# Antibody Fv edits against a Hyphomicrobiales transcriptional regulatory protein

The target was a transcriptional regulatory protein from Hyphomicrobiales: MVKDTIERDMEIENCPIRNILDRVGDKWSVLIISMLADEPRRFNELKRMIGDITQRVLTSTLRKLEADGLISRHVEPSSPPKVTYALTDLGRDLLETLKPLIIWAKDNFDDILLSRSQFEG

Starting Fv, numbered sequentially along each chain: VH: QVQLVESGGGVVQPGRSLRLSCAASGFTFSKRRMHWVRQAPGKGLEWVAVITTRLINTYYTDSVKGRFTISRDNSKNTLYLQMNTLRAEDTAVYYCARDLSVSPVSPKKAMDVWGKGTTVTVSS VL: DIQMTQSPSSLSASVGDRVTITCRASQSISDFLNWYQQKPGKAPKLLIYAASSLQSGVPSRFSGSGSGTDFTLTISSLQPEDFATYYCQQSYTNILTFGGGTKVEIK

The two are predicted to dock like this:
Amino acid sequence: MVKDTIERDMEIENCPIRNILDRVGDKWSVLIISMLADEPRRFNELKRMIGDITQRVLTSTLRKLEADGLISRHVEPSSPPKVTYALTDLGRDLLETLKPLIIWAKDNFDDILLSRSQFEG
Amino acid sequence: QVQLVESGGGVVQPGRSLRLSCAASGFTFSKRRMHWVRQAPGKGLEWVAVITTRLINTYYTDSVKGRFTISRDNSKNTLYLQMNTLRAEDTAVYYCARDLSVSPVSPKKAMDVWGKGTTVTVSS
Amino acid sequence: DIQMTQSPSSLSASVGDRVTITCRASQSISDFLNWYQQKPGKAPKLLIYAASSLQSGVPSRFSGSGSGTDFTLTISSLQPEDFATYYCQQSYTNILTFGGGTKVEIK
Repeated sequence: MVKDTIERDMEIENCPIRNILDRVGDKWSVLIISMLADEPRRFNELKRMIGDITQRVLTSTLRKLEADGLISRHVEPSSPPKVTYALTDLGRDLLETLKPLIIWAKDNFDDILLSRSQFEG
Repeated sequence: QVQLVESGGGVVQPGRSLRLSCAASGFTFSKRRMHWVRQAPGKGLEWVAVITTRLINTYYTDSVKGRFTISRDNSKNTLYLQMNTLRAEDTAVYYCARDLSVSPVSPKKAMDVWGKGTTVTVSS
Repeated sequence: DIQMTQSPSSLSASVGDRVTITCRASQSISDFLNWYQQKPGKAPKLLIYAASSLQSGVPSRFSGSGSGTDFTLTISSLQPEDFATYYCQQSYTNILTFGGGTKVEIK
């Protein structure tokens, strides 16, 4: 008997490669991880550093990164409460794994742009 | 029982090299960040370096960058500090220390187990 | 690097005294602060992590408080075994730093 569609769907959801591609394919996730490389940052600090991200997108992206264990959220019990985001060791390992890809992209971007400009479809 | 034992200290001339070792036992070494901390005679503690669990990330205090290399061999449960181009100000007791964190997503960042230290003396 | 300034550098106190040691960071470090105790000729011992969390096996007379830039270690009733040097240490950035230490001596 062929396995049910449900089992196939669960295998897709549990695929490590697909799950990590959801993070590395999201430019906001990679940018946030990069901004946290040297020190923890507050929400408004991250928003200012990235520049072109909306508050809604930053909020949802931070939640996804926290849920995956790539960042941690720290609340100071002050008045008003202060929230700080920090890169976890897992998040830092991911960033180091991505650096060769980022370098490759930077080194080849002009060639890619040239190819795009010459493409007729 | 959890134990860290440093070795490799000694008396050396400036400009020479030493390699410190720290043998770990009683815990899962590969899951813990490891640190080196030093203390010059009559002085306070100075953090030297850290290595993460996956060997990808190392960080150093500014005064040792480019001269010291922290490394680990998880198959031997051993932490290393390669110290090149030694200077008089590197004279200290060097401690190996285990990070409190057992998980790469844990927020705990403290040194909960320390070795007895090994003494490095750099003099002419 | 984040500078950690401890006050006082030394103090004299009697058994039973309440002792307060302060630590100031050169920038906000949230609650990324630890406290250590060191006796002469011995390795340091972790007392407090995350500003206020008591390490397992540490007596309840030790407590930590603070966040941001200003932190306090308190010993509610000093015991003979508490005469030692105390260090704060930040873990906010990838480069960790210790305070200069506070020596607690018998009065």

All structures and binding changes were computational predictions, and none was confirmed by measurement.

Step 1. Per the model, binding after light S30R and light T93R moved downward relative to the starting design. Light Ser30 in CDR-L1 had rested against target Glu76, and light Thr93 in CDR-L3 had grazed target Asp38 and Glu39. Arginines could in principle pair with these acids, but the variant could not be placed reliably, leaving the cause unclear. The start remained the working design.

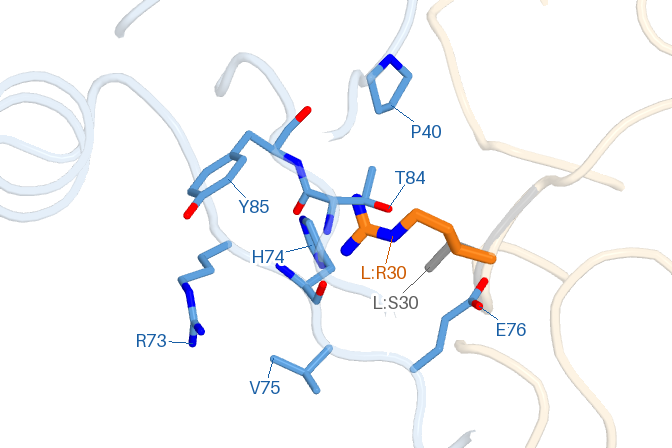
Light S30R overlaid on the earlier pose near target His74 and Glu76, with the old side chain gray, the new one orange and target residues blue. Only one of the repeated predictions is pictured each time, with dashes for its possible hydrogen bonds; the text follows the consensus of the predictions, so the two can differ.

Step 2. Predicted binding for the variant with heavy R54H and light Y92V was weaker than for the working design. Heavy Arg54 in CDR-H2 had formed a salt bridge with target Asp93, while light Tyr92 in CDR-L3 had lain against target Pro40 and hydrogen-bonded to its backbone. No dependable pose emerged, but losing either the charge or the aromatic ring could have hurt. Neither edit was kept.

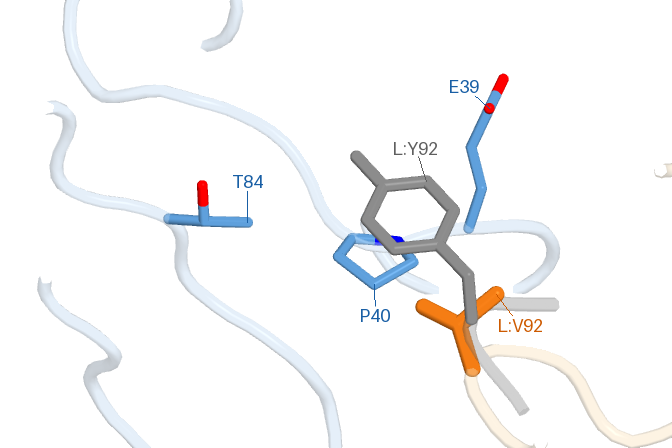
Light Y92V beside target Glu39, Pro40 and Thr84.

Step 3. With light S30D, modelled binding appeared diminished, and the edit was dropped. The new contacts were uncertain, though aspartate may have repelled target Glu76, which the serine had touched. Since the arginine variant had also fared worse, albeit with a second edit, a small neutral side chain may suit this spot.

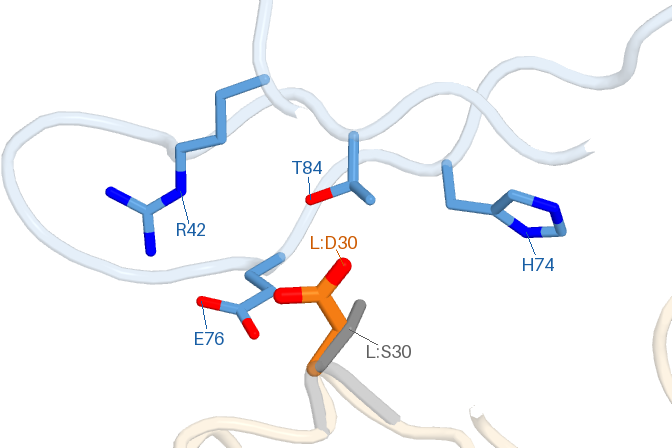
Light S30D overlaid on the earlier pose near target Arg42, His74 and Glu76.

Step 4. Put simply, heavy V105L and light Y92F were predicted to make the binder stick more tightly. In CDR-H3, heavy Leu105 lay against target Gly69 and Leu90, as valine had. Light Phe92 gave up the tyrosine's hydrogen bond but contacted target Glu39 as well as Pro40. Better nonpolar packing was a plausible reason, although neither edit was tested alone. Both entered the working design.

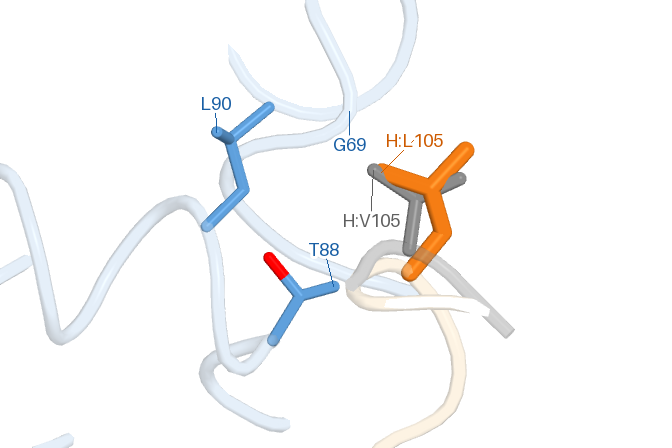
Heavy V105L beside target Gly69, Thr88 and Leu90.

Step 5. Per the model, binding after heavy P107A moved upward. In the working design, this CDR-H3 proline had touched the target's strand residues Ser72, His74 and Ala86. Alanine retained only Ala86, but neighboring heavy Ser106 gained a backbone-to-backbone hydrogen bond with target Asp89. Removing the rigid ring may have let the loop settle into that bond. The edit was carried forward.

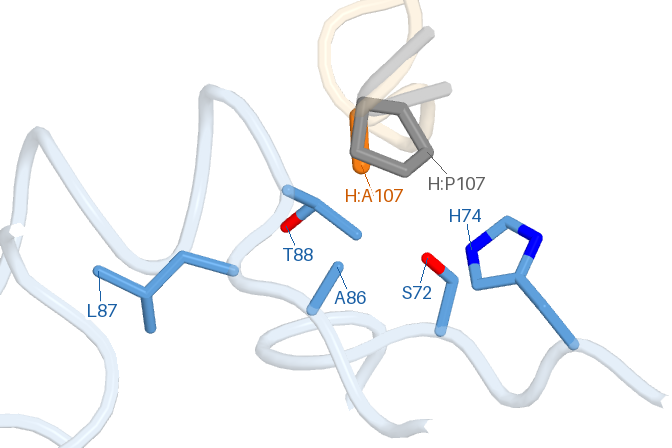
Heavy P107A beside target Ser72, His74 and Ala86.

Step 6. Computed binding strength for the light D31I variant was far lower than for the working design. Light Asp31 in CDR-L1 had made no lasting target contact, and the variant had no trustworthy pose, so contacts did not explain the loss. Aspartate stayed.

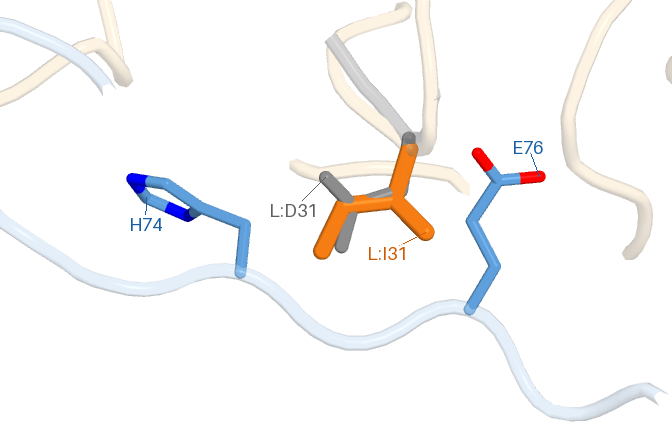
Light D31I overlaid on the earlier pose near target His74 and Glu76.

Step 7. In the presence of heavy R54Y, predicted binding appeared greatly diminished. By then heavy Arg54 only brushed target Asp93, and the tyrosine variant could not be positioned with confidence. The arginine's charge may still have attracted this acidic helix face, something a neutral ring could not replace. The edit was discarded.

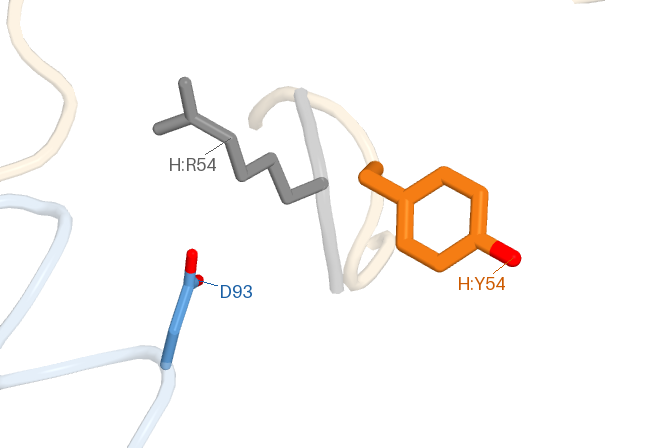
Heavy R54Y overlaid on the earlier pose near target Asp93.

Step 8. Heavy I56D was predicted to make the binder hold the target more tightly. Neither isoleucine in the working design nor the new aspartate made a steady target contact from this CDR-H2 position, and adjacent heavy Asn57 lost its contact with target Glu96. The contacts therefore gave no explanation for the gain. The edit joined the working design.

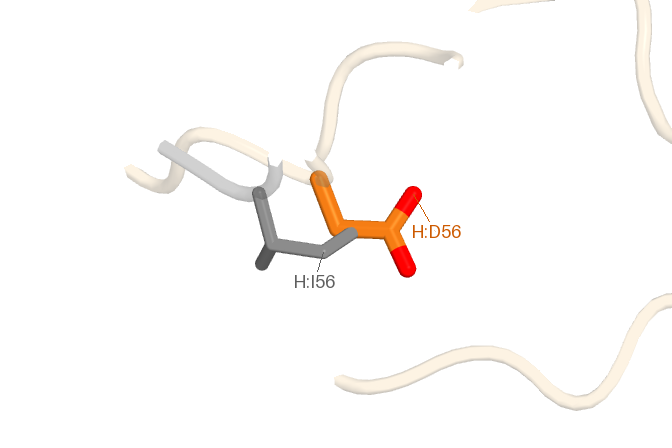
Heavy I56D, with no target residue close enough to be drawn.

Step 9. Per the model, binding after light D31Q moved sharply downward, and the edit was dropped. Light Asp31 had only skimmed target His74, and the variant's placement was unresolved. Because both hydrophobic isoleucine and polar glutamine fared badly, the aspartate's charge or its influence on loop shape may have mattered.

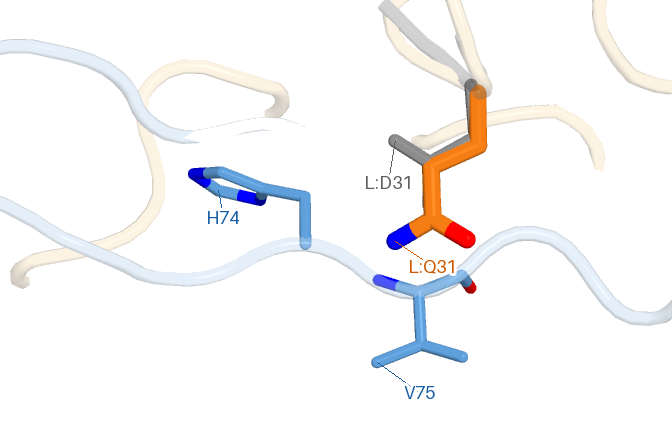
Light D31Q overlaid on the earlier pose near target His74 and Val75.

Step 10. Predicted binding for the heavy K109Y variant seemed about level with the working design. Neither side chain engaged the target consistently from this CDR-H3 position. Elsewhere, heavy Arg33 gained packing against target Asp89 while heavy Tyr59 lost its hydrogen bond to target Arg92, changes that may have offset each other. Lysine was retained.

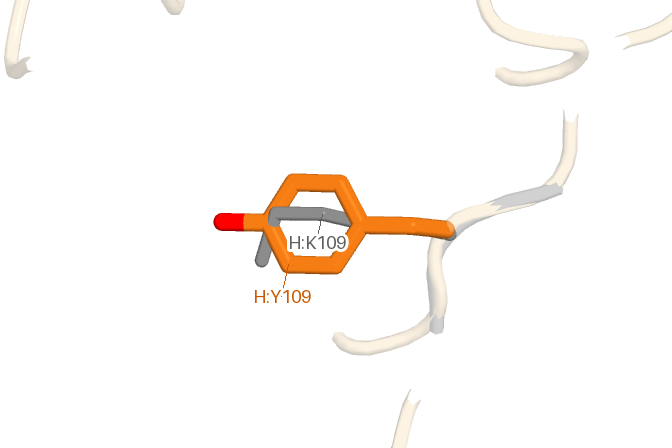
Heavy K109Y, with no target residue near enough to be drawn.

Step 11. With heavy R54G and light T93S, modelled binding appeared much diminished. Heavy Arg54 had lightly touched target Leu90 and Asp93, as light Thr93 had target Asp38 and Glu39. The variant gave no reliable pose. The loss was consistent with a need for the arginine's charge, but the serine's share could not be separated. Neither edit was kept.

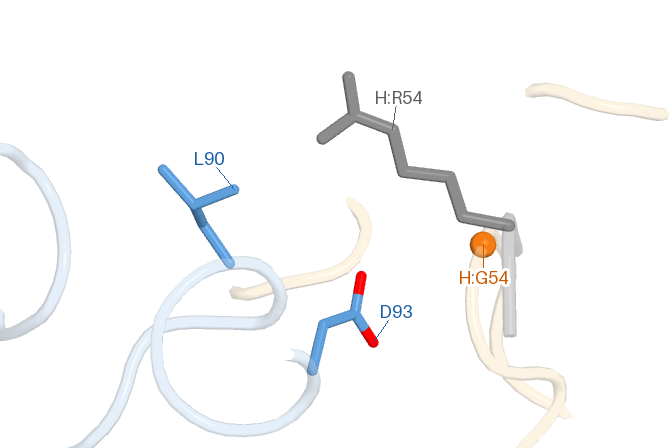
Heavy R54G overlaid on the earlier pose near target Leu90 and Asp93.

Step 12. Heavy N57I and heavy S106K were predicted to make the binder stick far less tightly. Heavy Ile57 lay against target Arg92 and Glu96 but lacked the asparagine's hydrogen bond to target Asp93. Heavy Lys106 merely grazed target Thr88 and Asp89, without the serine's backbone bond. Light Phe32 also lost contact with target Ala86, and light Gly68 its backbone hydrogen bond to target Glu76. The new packing apparently could not offset these losses, and both edits were dropped.

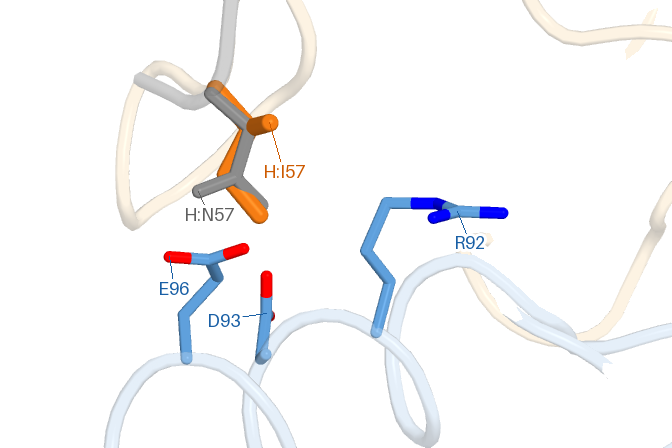
Heavy N57I beside target Arg92, Asp93 and Glu96.

Step 13. Per the model, binding after heavy T53N and light F32H moved steeply downward. Heavy Asn53 lost the threonine's faint contact with target Asp93. Light Phe32 had spanned target Pro40, His74 and Ala86, whereas the smaller, more polar histidine scarcely reached Pro40. Nearby, heavy Asn57 traded its hydrogen bond to target Asp93 for packing against Glu96, and heavy Arg54 settled against Asp93. Target His74 lost heavy Lys108 but gained a hydrogen bond with light Asp31. Lost phenyl packing was a plausible cause, though not isolated. Neither edit was kept.

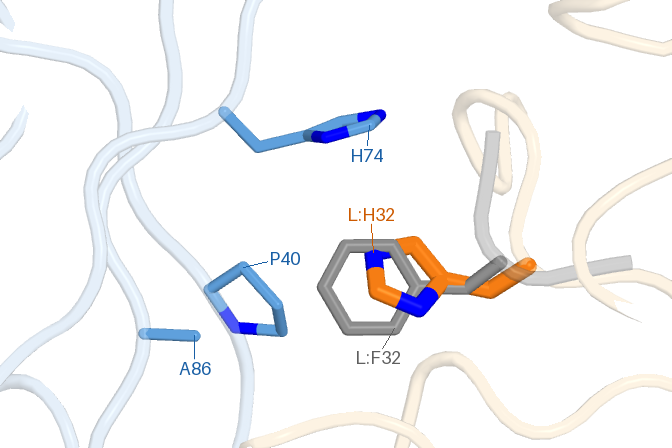
Light F32H beside target Pro40, His74 and Ala86.

Step 14. Computed binding for the variant with light S28N and light T93F was far weaker than for the working design. Light Ser28 had hydrogen-bonded to target Arg42, and light Thr93 had sat at the edge of target Asp38 and Glu39. Either larger side chain might have disturbed this polar region, but no credible pose was available to show it. Both edits were discarded.

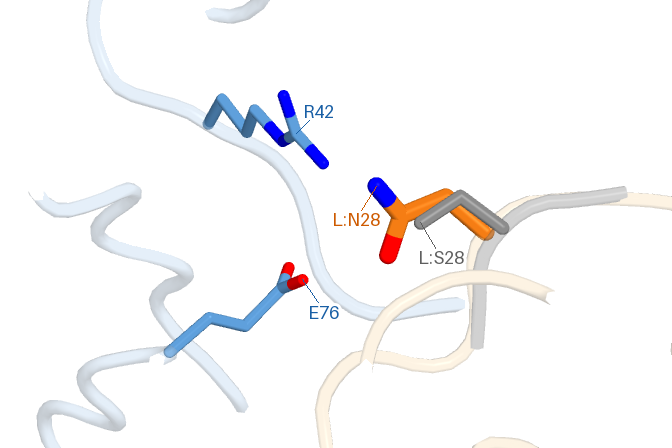
Light S28N overlaid on the earlier pose near target Arg42 and Glu76.

Step 15. In the presence of light T93Y, predicted binding appeared greatly diminished. Tyrosine pressed against target Glu39, which threonine had only grazed, but hydrogen bonds from light Gln27 to target Glu39 and from the light Gly68 backbone to target Glu76 disappeared. The ring may have shifted the light chain's seating. Every variant replacing this threonine fared worse, suggesting that its particular shape fitted, although only tyrosine was tested alone. Threonine stayed.

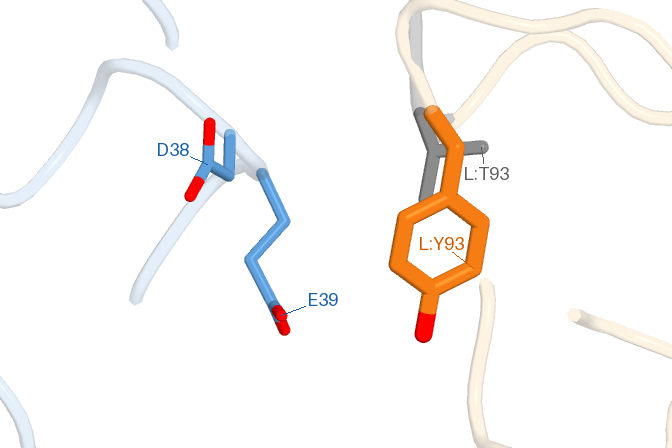
Light T93Y beside target Asp38 and Glu39.

The best design was the one from step 8, carrying heavy I56D, V105L and P107A and light Y92F. It was predicted to bind far better than the start, with moderate confidence in its modelled interface.

Final sequences: VH: QVQLVESGGGVVQPGRSLRLSCAASGFTFSKRRMHWVRQAPGKGLEWVAVITTRLDNTYYTDSVKGRFTISRDNSKNTLYLQMNTLRAEDTAVYYCARDLSVSPLSAKKAMDVWGKGTTVTVSS VL: DIQMTQSPSSLSASVGDRVTITCRASQSISDFLNWYQQKPGKAPKLLIYAASSLQSGVPSRFSGSGSGTDFTLTISSLQPEDFATYYCQQSFTNILTFGGGTKVEIK

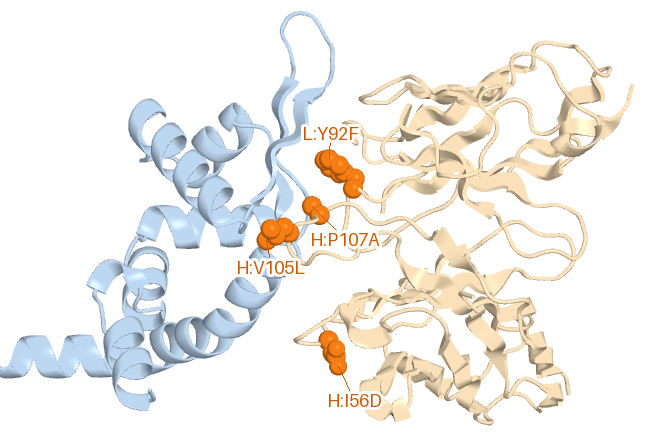
The whole final complex, with the target pale blue, the binder pale orange and side chains that differ from the start as orange spheres.

Overall, the predictions favored a heavy chain that met the target's Asp89 to Asp93 stretch with charged and hydrogen-bonding groups. Heavy Arg33 paired with target Asp89, heavy Tyr59 with Arg92 and heavy Asn57 with Asp93, while the backbones of heavy Pro104 and Ser106 bonded to the start of that helix. The favored CDR-H3 had a hydrophobic leucine at heavy 105 and a small alanine at heavy 107.

On the light chain, the predictions favored phenylalanines at 32 and 92 around target Pro40, and small polar side chains at 28, 30 and 93, facing target Arg42, Glu76 and Glu39. They also favored arginine at heavy 54 and aspartates at heavy 56 and light 31, despite little direct contact. They argued against removing the charges at heavy 54 and light 31, adding bulk at light 93, or giving up several hydrogen bonds for extra packing.